# HicA Toxin and a Nanobody: Questions on an Acidic, Greasy Surface

How does a binder hold a surface that is both acidic and greasy? The target here is a bacterial HicA-family toxin, the toxin half of a toxin-antitoxin pair. Its helices present the acids E73, E74 and D77 beside the hydrophobic L78, while nearby loops add E21, F24, H39, D41, I45, K69 and L70. A binder must satisfy the charges without wasting the oily patches.

The binder is a nanobody, numbered sequentially along the chain shown. Every structure and every verdict below comes from computation; nobody has measured binding.

Target sequence: MSERLPSLTPKQVLKALTRKEAGFYIHHVSASGHRYLAHPDDPSIRVVIPFHTRELPRGTLHSILKQAKLSREEFLDLLRG

Starting nanobody sequence: QVQLQESGGGLVQTGGSLRLSCKASGRTSSLQVMAWSRQAPGKQREFVASIRLRSGVTYYSGSVKGRFTVSRDNAKETVYLQMNDLKPEDSAVYYCAAGRRILMKLPPEEADYWGRGTQVTVSS

Folding the sequences together gives this model.
Amino acid sequence: MSERLPSLTPKQVLKALTRKEAGFYIHHVSASGHRYLAHPDDPSIRVVIPFHTRELPRGTLHSILKQAKLSREEFLDLLRG
Amino acid sequence: QVQLQESGGGLVQTGGSLRLSCKASGRTSSLQVMAWSRQAPGKQREFVASIRLRSGVTYYSGSVKGRFTVSRDNAKETVYLQMNDLKPEDSAVYYCAAGRRILMKLPPEEADYWGRGTQVTVSS
Repeated sequence: MSERLPSLTPKQVLKALTRKEAGFYIHHVSASGHRYLAHPDDPSIRVVIPFHTRELPRGTLHSILKQAKLSREEFLDLLRG
Repeated sequence: QVQLQESGGGLVQTGGSLRLSCKASGRTSSLQVMAWSRQAPGKQREFVASIRLRSGVTYYSGSVKGRFTVSRDNAKETVYLQMNDLKPEDSAVYYCAAGRRILMKLPPEEADYWGRGTQVTVSS
């Protein structure tokens, strides 16, 4: 049974991905404020998190998870844990 | 509370193939990643390959990439390591490992559970 992703801000997504259990880190911040995340175990990973305070559109959140190579369920575990 | 049992090791000639299996039992719903590590005599245990159980994402050490494939069956209680084009330097005890954290790899120091190991010997 698939569990729906909650509505999340960029800050909440960044917090989840940079947890020890996932291990992403901010590689750089663009001039527009976008956060570019990388992972030490996989140099092909490049995750772009748009900078703003409002909640991310669902399509954008799904794109972030695809870039991070995370399933919905794995990401939910990071949020809860 | 999780038991891991490897099988499929043995003696094989250089260039040959072998398939290892690791059956997980017990409280397997807590597992997030399973991996294979190996230890040759006089060496440290080293990461070989991993598979994240929910997403299916795999990772390989550089020494086995392109020759080894980690996979999982539909029941998600068994993982496999298909080893092709085997070389004498692949000879080792191969260990199945499992972890409860969502890691990209599962290095030996991060594993929560270990199997007893299965010997793979590659002759020239």

In the starting model, CDR1 offers Q32, which hydrogen-bonds to target D77. CDR2 offers R52, R54, S55 and Y59, facing mostly acids. CDR3 places I102 on E74 and L78, and M104 on F24, H39, D41 and I45. Each variant changes the parent sequence, meaning the best design so far.

## R52S, V57I, R101A

Q: Two changes fall in CDR2 (R52S, V57I) and one in CDR3 (R101A). How does the variant compare with the starting parent?

A: Predicted affinity falls sharply, and the parent stays. Parent R52 hydrogen-bonds to the backbone of target K69 and forms a salt bridge with E74; V57 only grazes K69, and R101 lies against K20 and E21. The model cannot place the variant dependably. Uncharged serine cannot keep that salt bridge, a likely part of the loss, though the three changes are not separated.

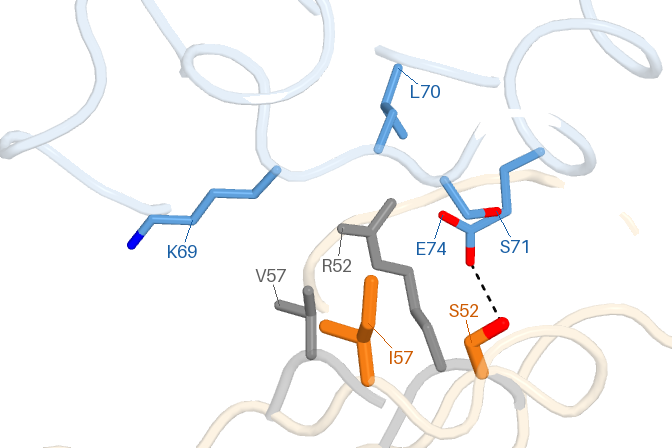
Close-up of R52S and V57I, with old side chains gray, new ones orange, and target K69, L70, S71 and E74 blue. Dashes in these pictures mark polar contacts in a single prediction; the description keeps to bonds found in a majority of the models.

## R52K

Q: In CDR2, R52K swaps one positive side chain for another. Is charge enough?

A: The variant scores below the parent, which is kept. R52 both pairs with E74 and hydrogen-bonds to the backbone of K69; for K52 the model offers no reliable placement. Lysine keeps the charge but has a smaller head group with fewer hydrogen-bonding options, which may be why it is a poorer substitute.

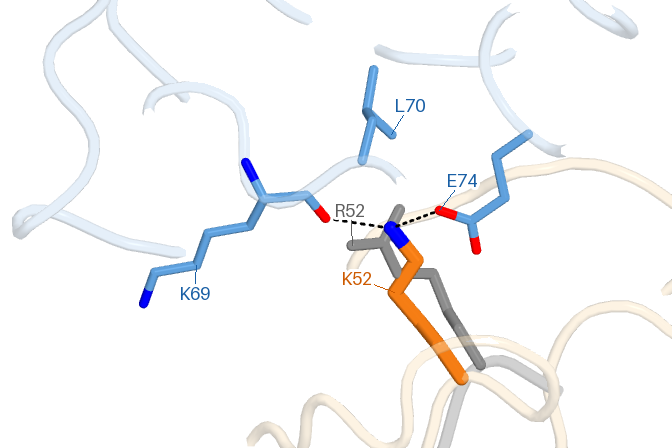
Close-up of R52K, with target K69, L70 and E74.

## Q32Y, L103F, P107R

Q: CDR1 receives Q32Y, while CDR3 receives L103F and P107R. What happens to predicted affinity?

A: It rises, and all three changes carry forward into a new parent. Y32 keeps the hydrogen bond to D77 and adds packing against it. F103 grazes K20 and E21, where L103 grazed only E21, and R107 gains a salt bridge with D41. R54 loses its salt bridge with D77. The added aromatic surface and charge pairing plausibly help, but the shares of the three are unknown.

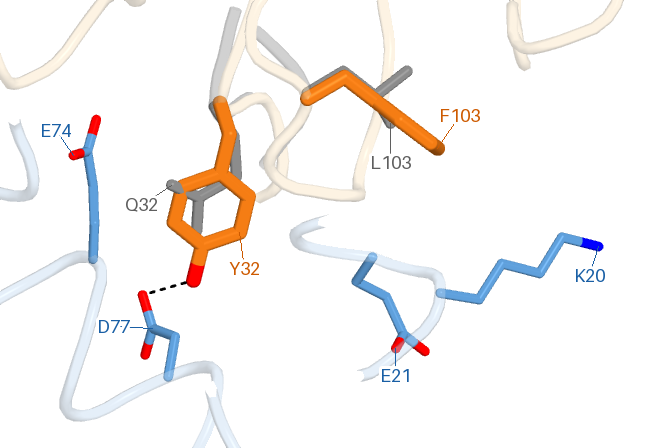
Close-up of Q32Y and L103F, with target K20, E21, E74 and D77.

## R54L, R100S

Q: R54L removes a positive charge from CDR2, and R100S removes one from CDR3. Does an acidic surface punish this?

A: Not according to the model: the variant scores above its parent, and both changes are kept. R54 was packing on E73 alone; L54 covers E73, E74 and D77. S100 just reaches E21. The pose also shifts, so that Y32 packs on E21 and F103 on F24 and H39, while Y59 loses its contacts with D42 and R101 its packing on E21. Greater hydrophobic burial may outweigh the lost charge, but neither change is isolated.

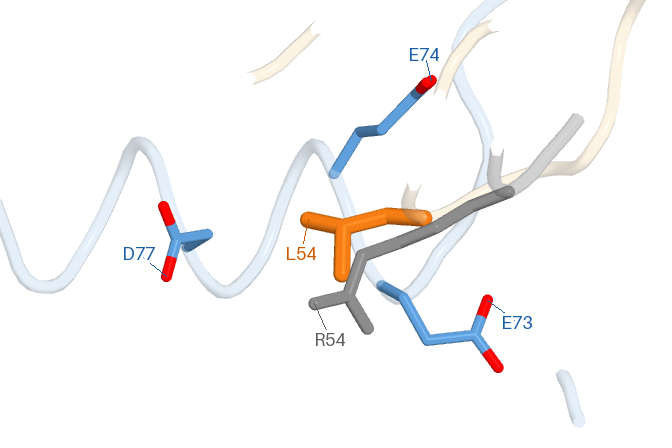
Close-up of R54L, with target E73, E74 and D77.

## S55D, I102V

Q: S55D puts an acid in CDR2, and I102V trims a CDR3 side chain. Where does the variant land?

A: Far below the parent, which remains in place. S55 hydrogen-bonds to E74. I102 packs on L70, E74 and L78, and its backbone hydrogen-bonds with that of E21. No trustworthy placement emerges for the variant. An aspartate near E74 would be expected to meet repulsion, but the smaller valine could also contribute.

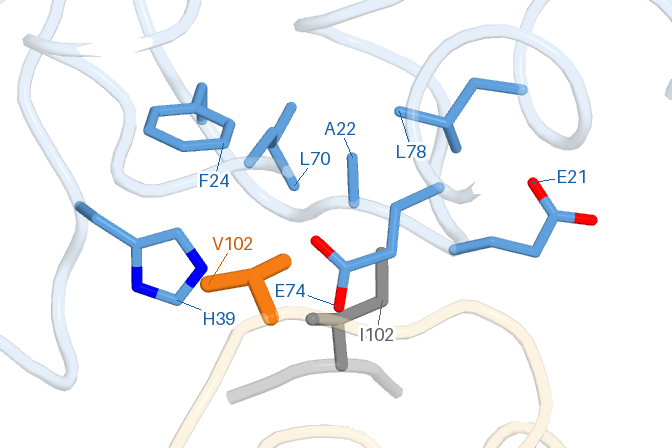
Close-up of I102V, with target E21, A22, F24, H39, L70, E74 and L78.

## R107D

Q: Late in CDR3, R107D reverses a charge. What does the model make of it?

A: A predicted gain, so D107 joins the parent. In the current pose R107 no longer has a steady target contact, and D107 has none either. The one listed difference is that neighboring K105 now packs on D41. These contacts do not really explain the improvement.

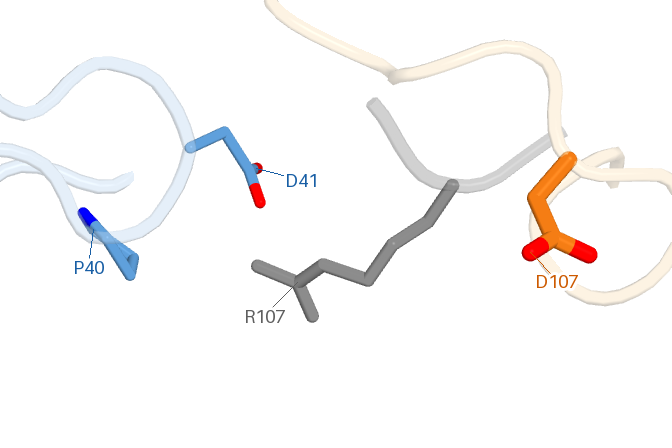
Close-up of R107D, with target P40 and D41.

## Y32S, L54G, M104L

Q: Y32S and L54G shrink side chains in CDR1 and CDR2, and M104L alters CDR3. Can the parent spare them?

A: The variant is much less likely to bind, by the model, and the parent stands. Y32 packs on E21 and D77 and hydrogen-bonds to D77, and L54 covers E73, E74 and D77. M104 has no steady contact in this pose. With the variant's placement uncertain, the best inference is that serine and glycine leave too little side chain to cover this surface; M104L cannot be judged separately.

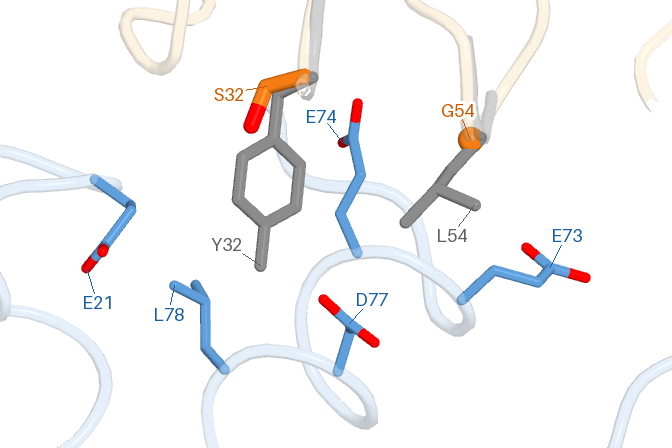
Close-up of Y32S and L54G, laid onto the earlier design's pose, with target E21, E73, E74, D77 and L78.

## Y32L, R101K, F103A

Q: Y32L affects CDR1, while R101K and F103A affect CDR3. Does the predicted interface tolerate the set?

A: No; a large predicted loss leaves the parent unchanged. F103 packs on F24, H39, K69 and L70, Y32 engages E21 and D77, and R101 only skims K20 and E21. The variant has no dependable pose. Alanine offers far less surface than phenylalanine, and leucine cannot make tyrosine's side-chain hydrogen bond; either could matter.

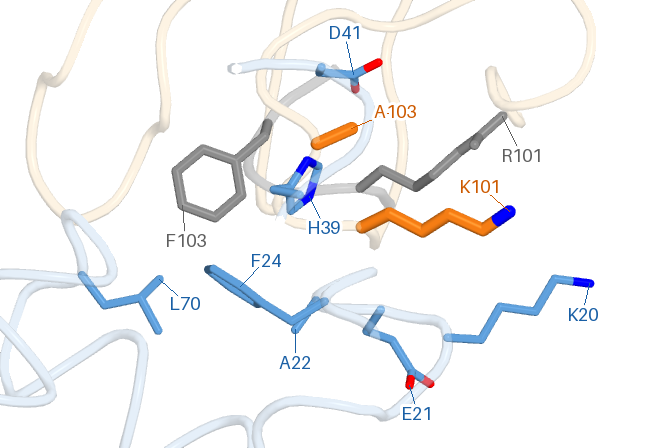
Close-up of F103A and R101K, with target K20, E21, A22, F24, H39, D41 and L70.

## R52S, L54F, F103L

Q: R52S and L54F alter CDR2, and F103L restores the starting residue in CDR3. Is the exchange favorable?

A: It is expected to reduce affinity greatly, so nothing is carried forward. At stake are R52's links to K69 and E74, L54's packing on E73, E74 and D77, and F103's contacts with F24, H39, K69 and L70. None can be traced in the variant, whose pose is unreliable. Loss of the R52 charge is one plausible cause among three changes.

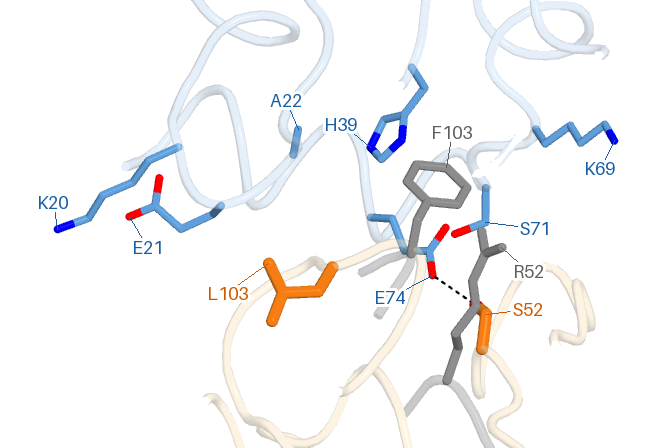
Close-up of F103L and R52S, with target K20, E21, A22, H39, K69, S71 and E74.

## S55Y, K105R

Q: S55Y enlarges a CDR2 residue, while K105R keeps a positive charge in CDR3. How does the pair fare?

A: Far worse than the parent, by prediction, and the parent is retained. S55 hydrogen-bonds to E74, and K105 packs on D41. The model settles on no clear placement for the replacements. Tyrosine's bulk may not suit the space that serine occupies, though K105R is not ruled out as a cause.

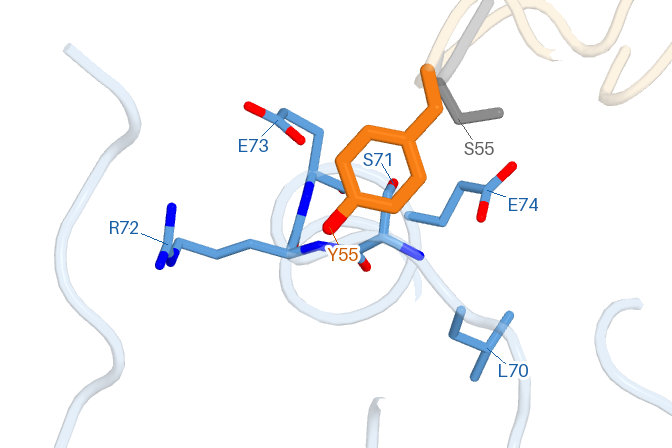
Close-up of S55Y, laid onto the earlier design's pose, with target L70, S71, R72, E73 and E74.

## R52Y, F103L

Q: R52Y brings an aromatic ring into CDR2 as F103L removes one from CDR3. Can the ring replace the arginine?

A: Predicted affinity drops steeply, and the parent holds. R52 bonds to the backbone of K69 and pairs with E74, while F103 packs on F24, H39, K69 and L70. The variant's contacts cannot be read with confidence. Tyrosine lacks the positive charge to pair with E74, a probable cost, but F103L may add its own.

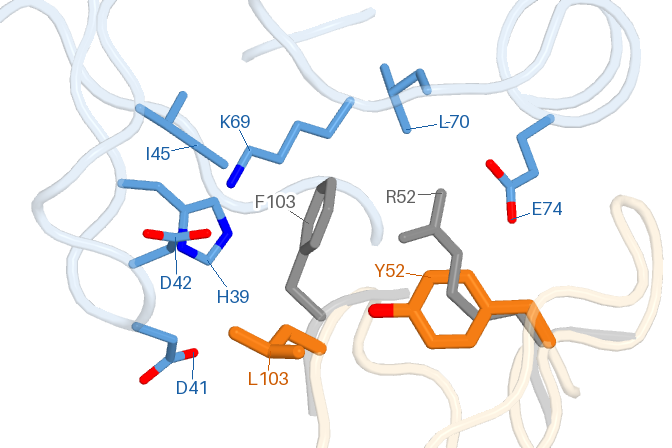
Close-up of F103L and R52Y, laid onto the earlier design's pose, with target H39, D41, D42, I45, K69, L70 and E74.

## Y32I

Q: Y32I alone replaces CDR1's polar aromatic with an aliphatic. What is the effect?

A: A large predicted loss, so Y32 stays. I32 still packs on E21 but loses both the packing and the hydrogen bond at D77. The pose shifts, and L54 gives up E73. Isoleucine has no side-chain group for hydrogen bonding, which likely hurts beside an acid.

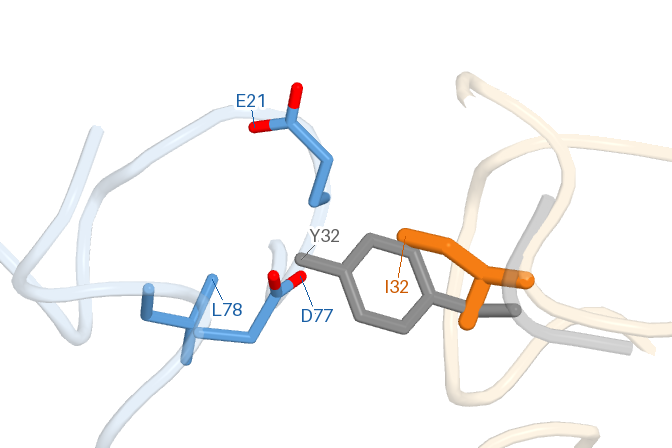
Close-up of Y32I, with target E21, D77 and L78.

## Y32K, L54G, D107R

Q: Y32K and D107R add positive charges in CDR1 and CDR3, and L54G empties a CDR2 position. Do the charges pay?

A: The variant scores far below the parent, which is kept. K32 does form a salt bridge with D77, and R107 one with D41. R52 packs on E74, S55's backbone hydrogen-bonds to E74, and Y59 regains a hydrogen bond to D42. Yet G54 only touches E74, F103 leaves F24, and I102 loses L70 and its backbone bond with E21. New charge pairs apparently do not make up for lost packing, though the changes came together.

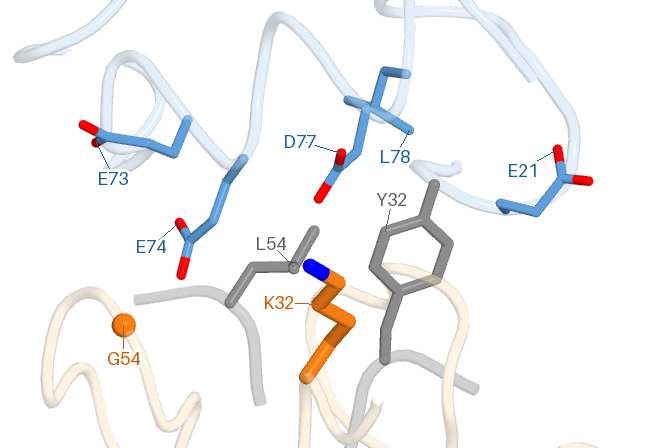
Close-up of Y32K and L54G, with target E21, E73, E74, D77 and L78.

## S55N, F103I

Q: S55N enlarges a polar CDR2 residue, and F103I replaces an aromatic in CDR3. Is the interface preserved?

A: By the model, binding becomes much less likely, and the parent remains. N55 hydrogen-bonds to the backbone of K69 instead of to E74. I103 merely grazes E21, abandoning F24, H39, K69 and L70. In the shifted pose Y32 trades E21 for E74, L54 loses D77, I102 loses L70, and Y59 recovers D42. Isoleucine's smaller, non-aromatic surface may be a poor replacement, but S55N is not excluded.

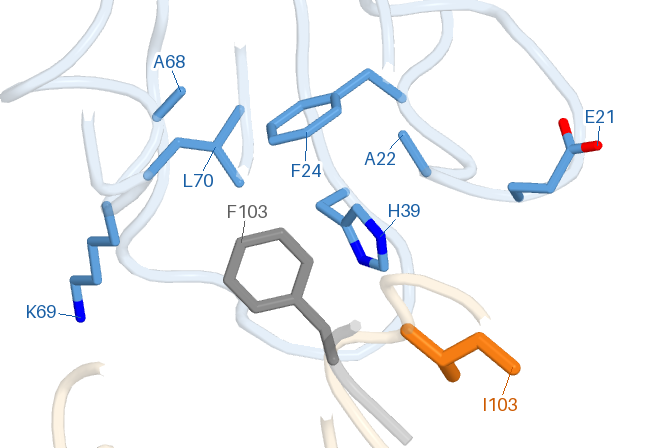
Close-up of F103I, with target E21, A22, F24, H39, A68, K69 and L70.

## F103E

Q: F103E alone puts an acid where CDR3 has a phenylalanine. What follows?

A: A steep predicted loss; F103 stays. Its packing on F24, H39, K69 and L70 disappears, and E103 sits near D41, another acid. The pose moves, with R101 packing on E21 and M104 on H39, but this does not rescue the score. Like-charge repulsion and lost hydrophobic contact together offer a reasonable explanation.

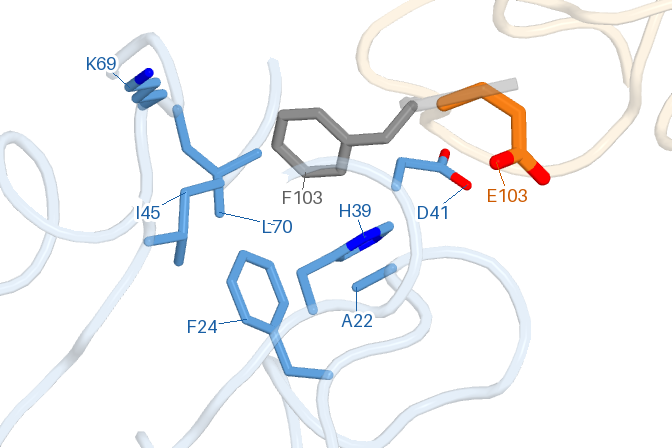
Close-up of F103E, with target A22, F24, H39, D41, I45, K69 and L70.

## I102F

Q: I102F alone enlarges a hydrophobic CDR3 residue. Is bigger better?

A: Not here: predicted affinity falls far, and I102 is retained. F102 keeps L70, E74 and L78 and adds packing on E21 and A22, but the backbone hydrogen bond with E21 is no longer seen. As the pose shifts, neighboring F103 loses F24, H39 and K69. The larger ring seems to gain contacts at its neighbor's expense.

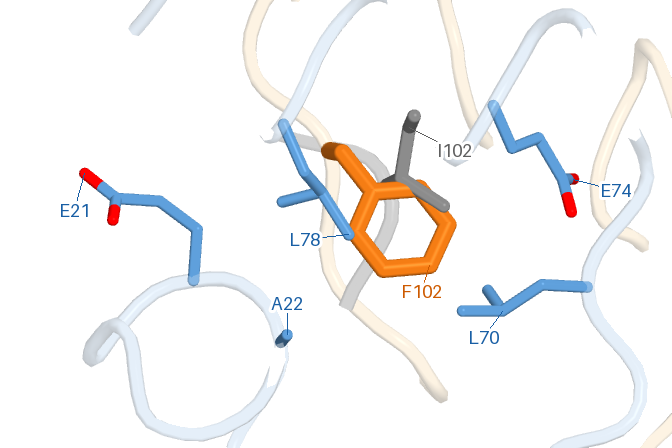
Close-up of I102F, with the old binder laid onto the new pose and target E21, A22, L70, E74 and L78.

## Y32E, R52D, F103L

Q: Y32E and R52D add acids in CDR1 and CDR2, with F103L in CDR3. How does this meet the target?

A: Very poorly, by prediction, and the parent is unchanged. Y32 engages E21 and D77, R52 pairs with E74, and F103 covers F24, H39, K69 and L70. The variant gets no credible placement. Acids facing acids should repel, a likely contributor, although F103L clouds the account.

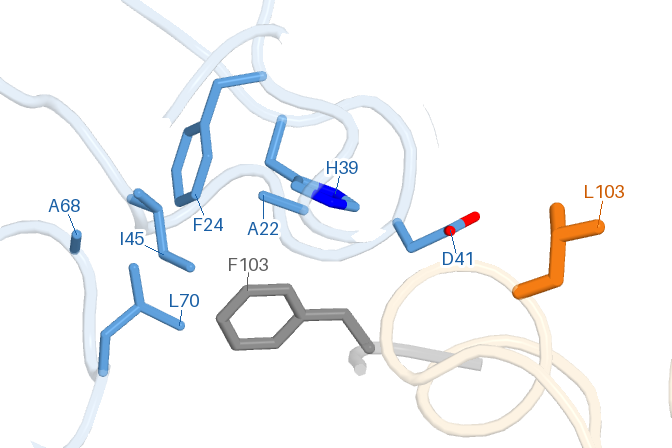
Close-up of F103L, laid onto the earlier design's pose, with target A22, F24, H39, D41, I45, A68 and L70.

## Y32Q

Q: Y32Q alone returns CDR1 to its starting residue. Is the hydrogen bond sufficient?

A: The variant scores below the parent, so Y32 is kept. Q32 still hydrogen-bonds to D77 but loses the packing on E21 and D77. Tyrosine's larger aromatic surface therefore appears to add something beyond the polar contact.

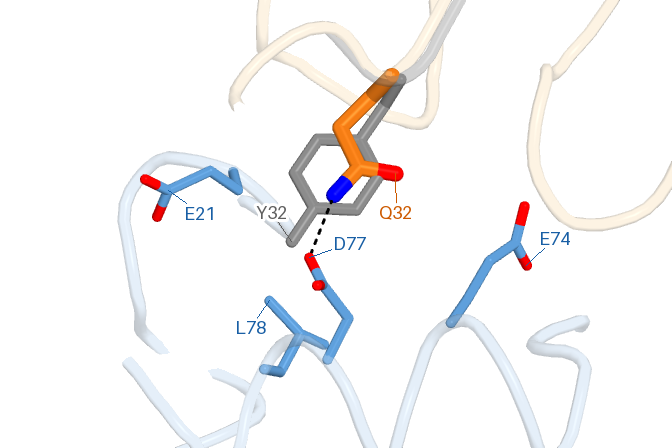
Close-up of Y32Q, with target E21, E74, D77 and L78.

## The best design

The overall best is the parent formed by R107D. Relative to the start it carries Q32Y, R54L, R100S, L103F and P107D, and it is predicted to bind far better.

Final nanobody sequence: QVQLQESGGGLVQTGGSLRLSCKASGRTSSLYVMAWSRQAPGKQREFVASIRLLSGVTYYSGSVKGRFTVSRDNAKETVYLQMNDLKPEDSAVYYCAAGSRIFMKLDPEEADYWGRGTQVTVSS

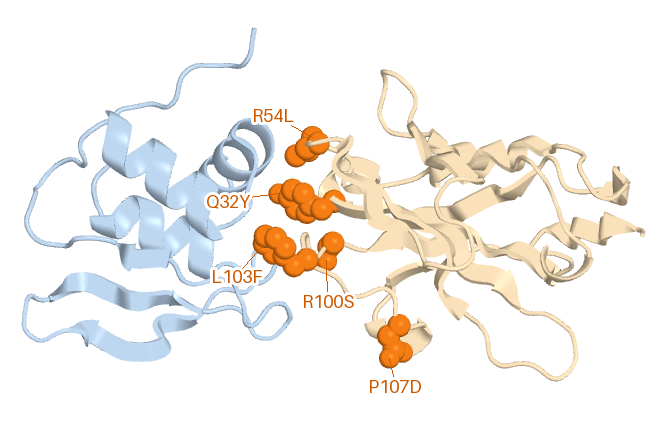
The whole final complex, with the target pale blue, the binder pale orange, and side chains that differ from the start shown as orange spheres.

## What this target wants from a binder

The predictions favor a mixed interface. Position 32 wants a side chain that is both aromatic and polar: Y32 reaches E21 and D77, and both Y32I and Y32Q score lower on their own. Position 52 wants arginine, to serve E74 and the K69 backbone together; even R52K alone is worse.

CDR3 supplies the greasy contacts. I102 suits L70 and L78, and the larger I102F alone is unfavorable. F103 suits F24, H39, K69 and L70, where F103E alone fares badly; smaller residues there also lose, but always alongside other changes.

Evidence elsewhere is softer. L54 covers E73, E74 and D77 well, yet arrived with R100S. Small, polar S55 is favored over D, Y and N, though each was tested with another change. K105 contacts D41, but K105R was never tested alone. D107 beats R107 without any contact to explain it.

What to avoid, then, is adding acids against this acidic surface, trimming the hydrophobic contacts, or assuming that a new salt bridge or a larger ring must help.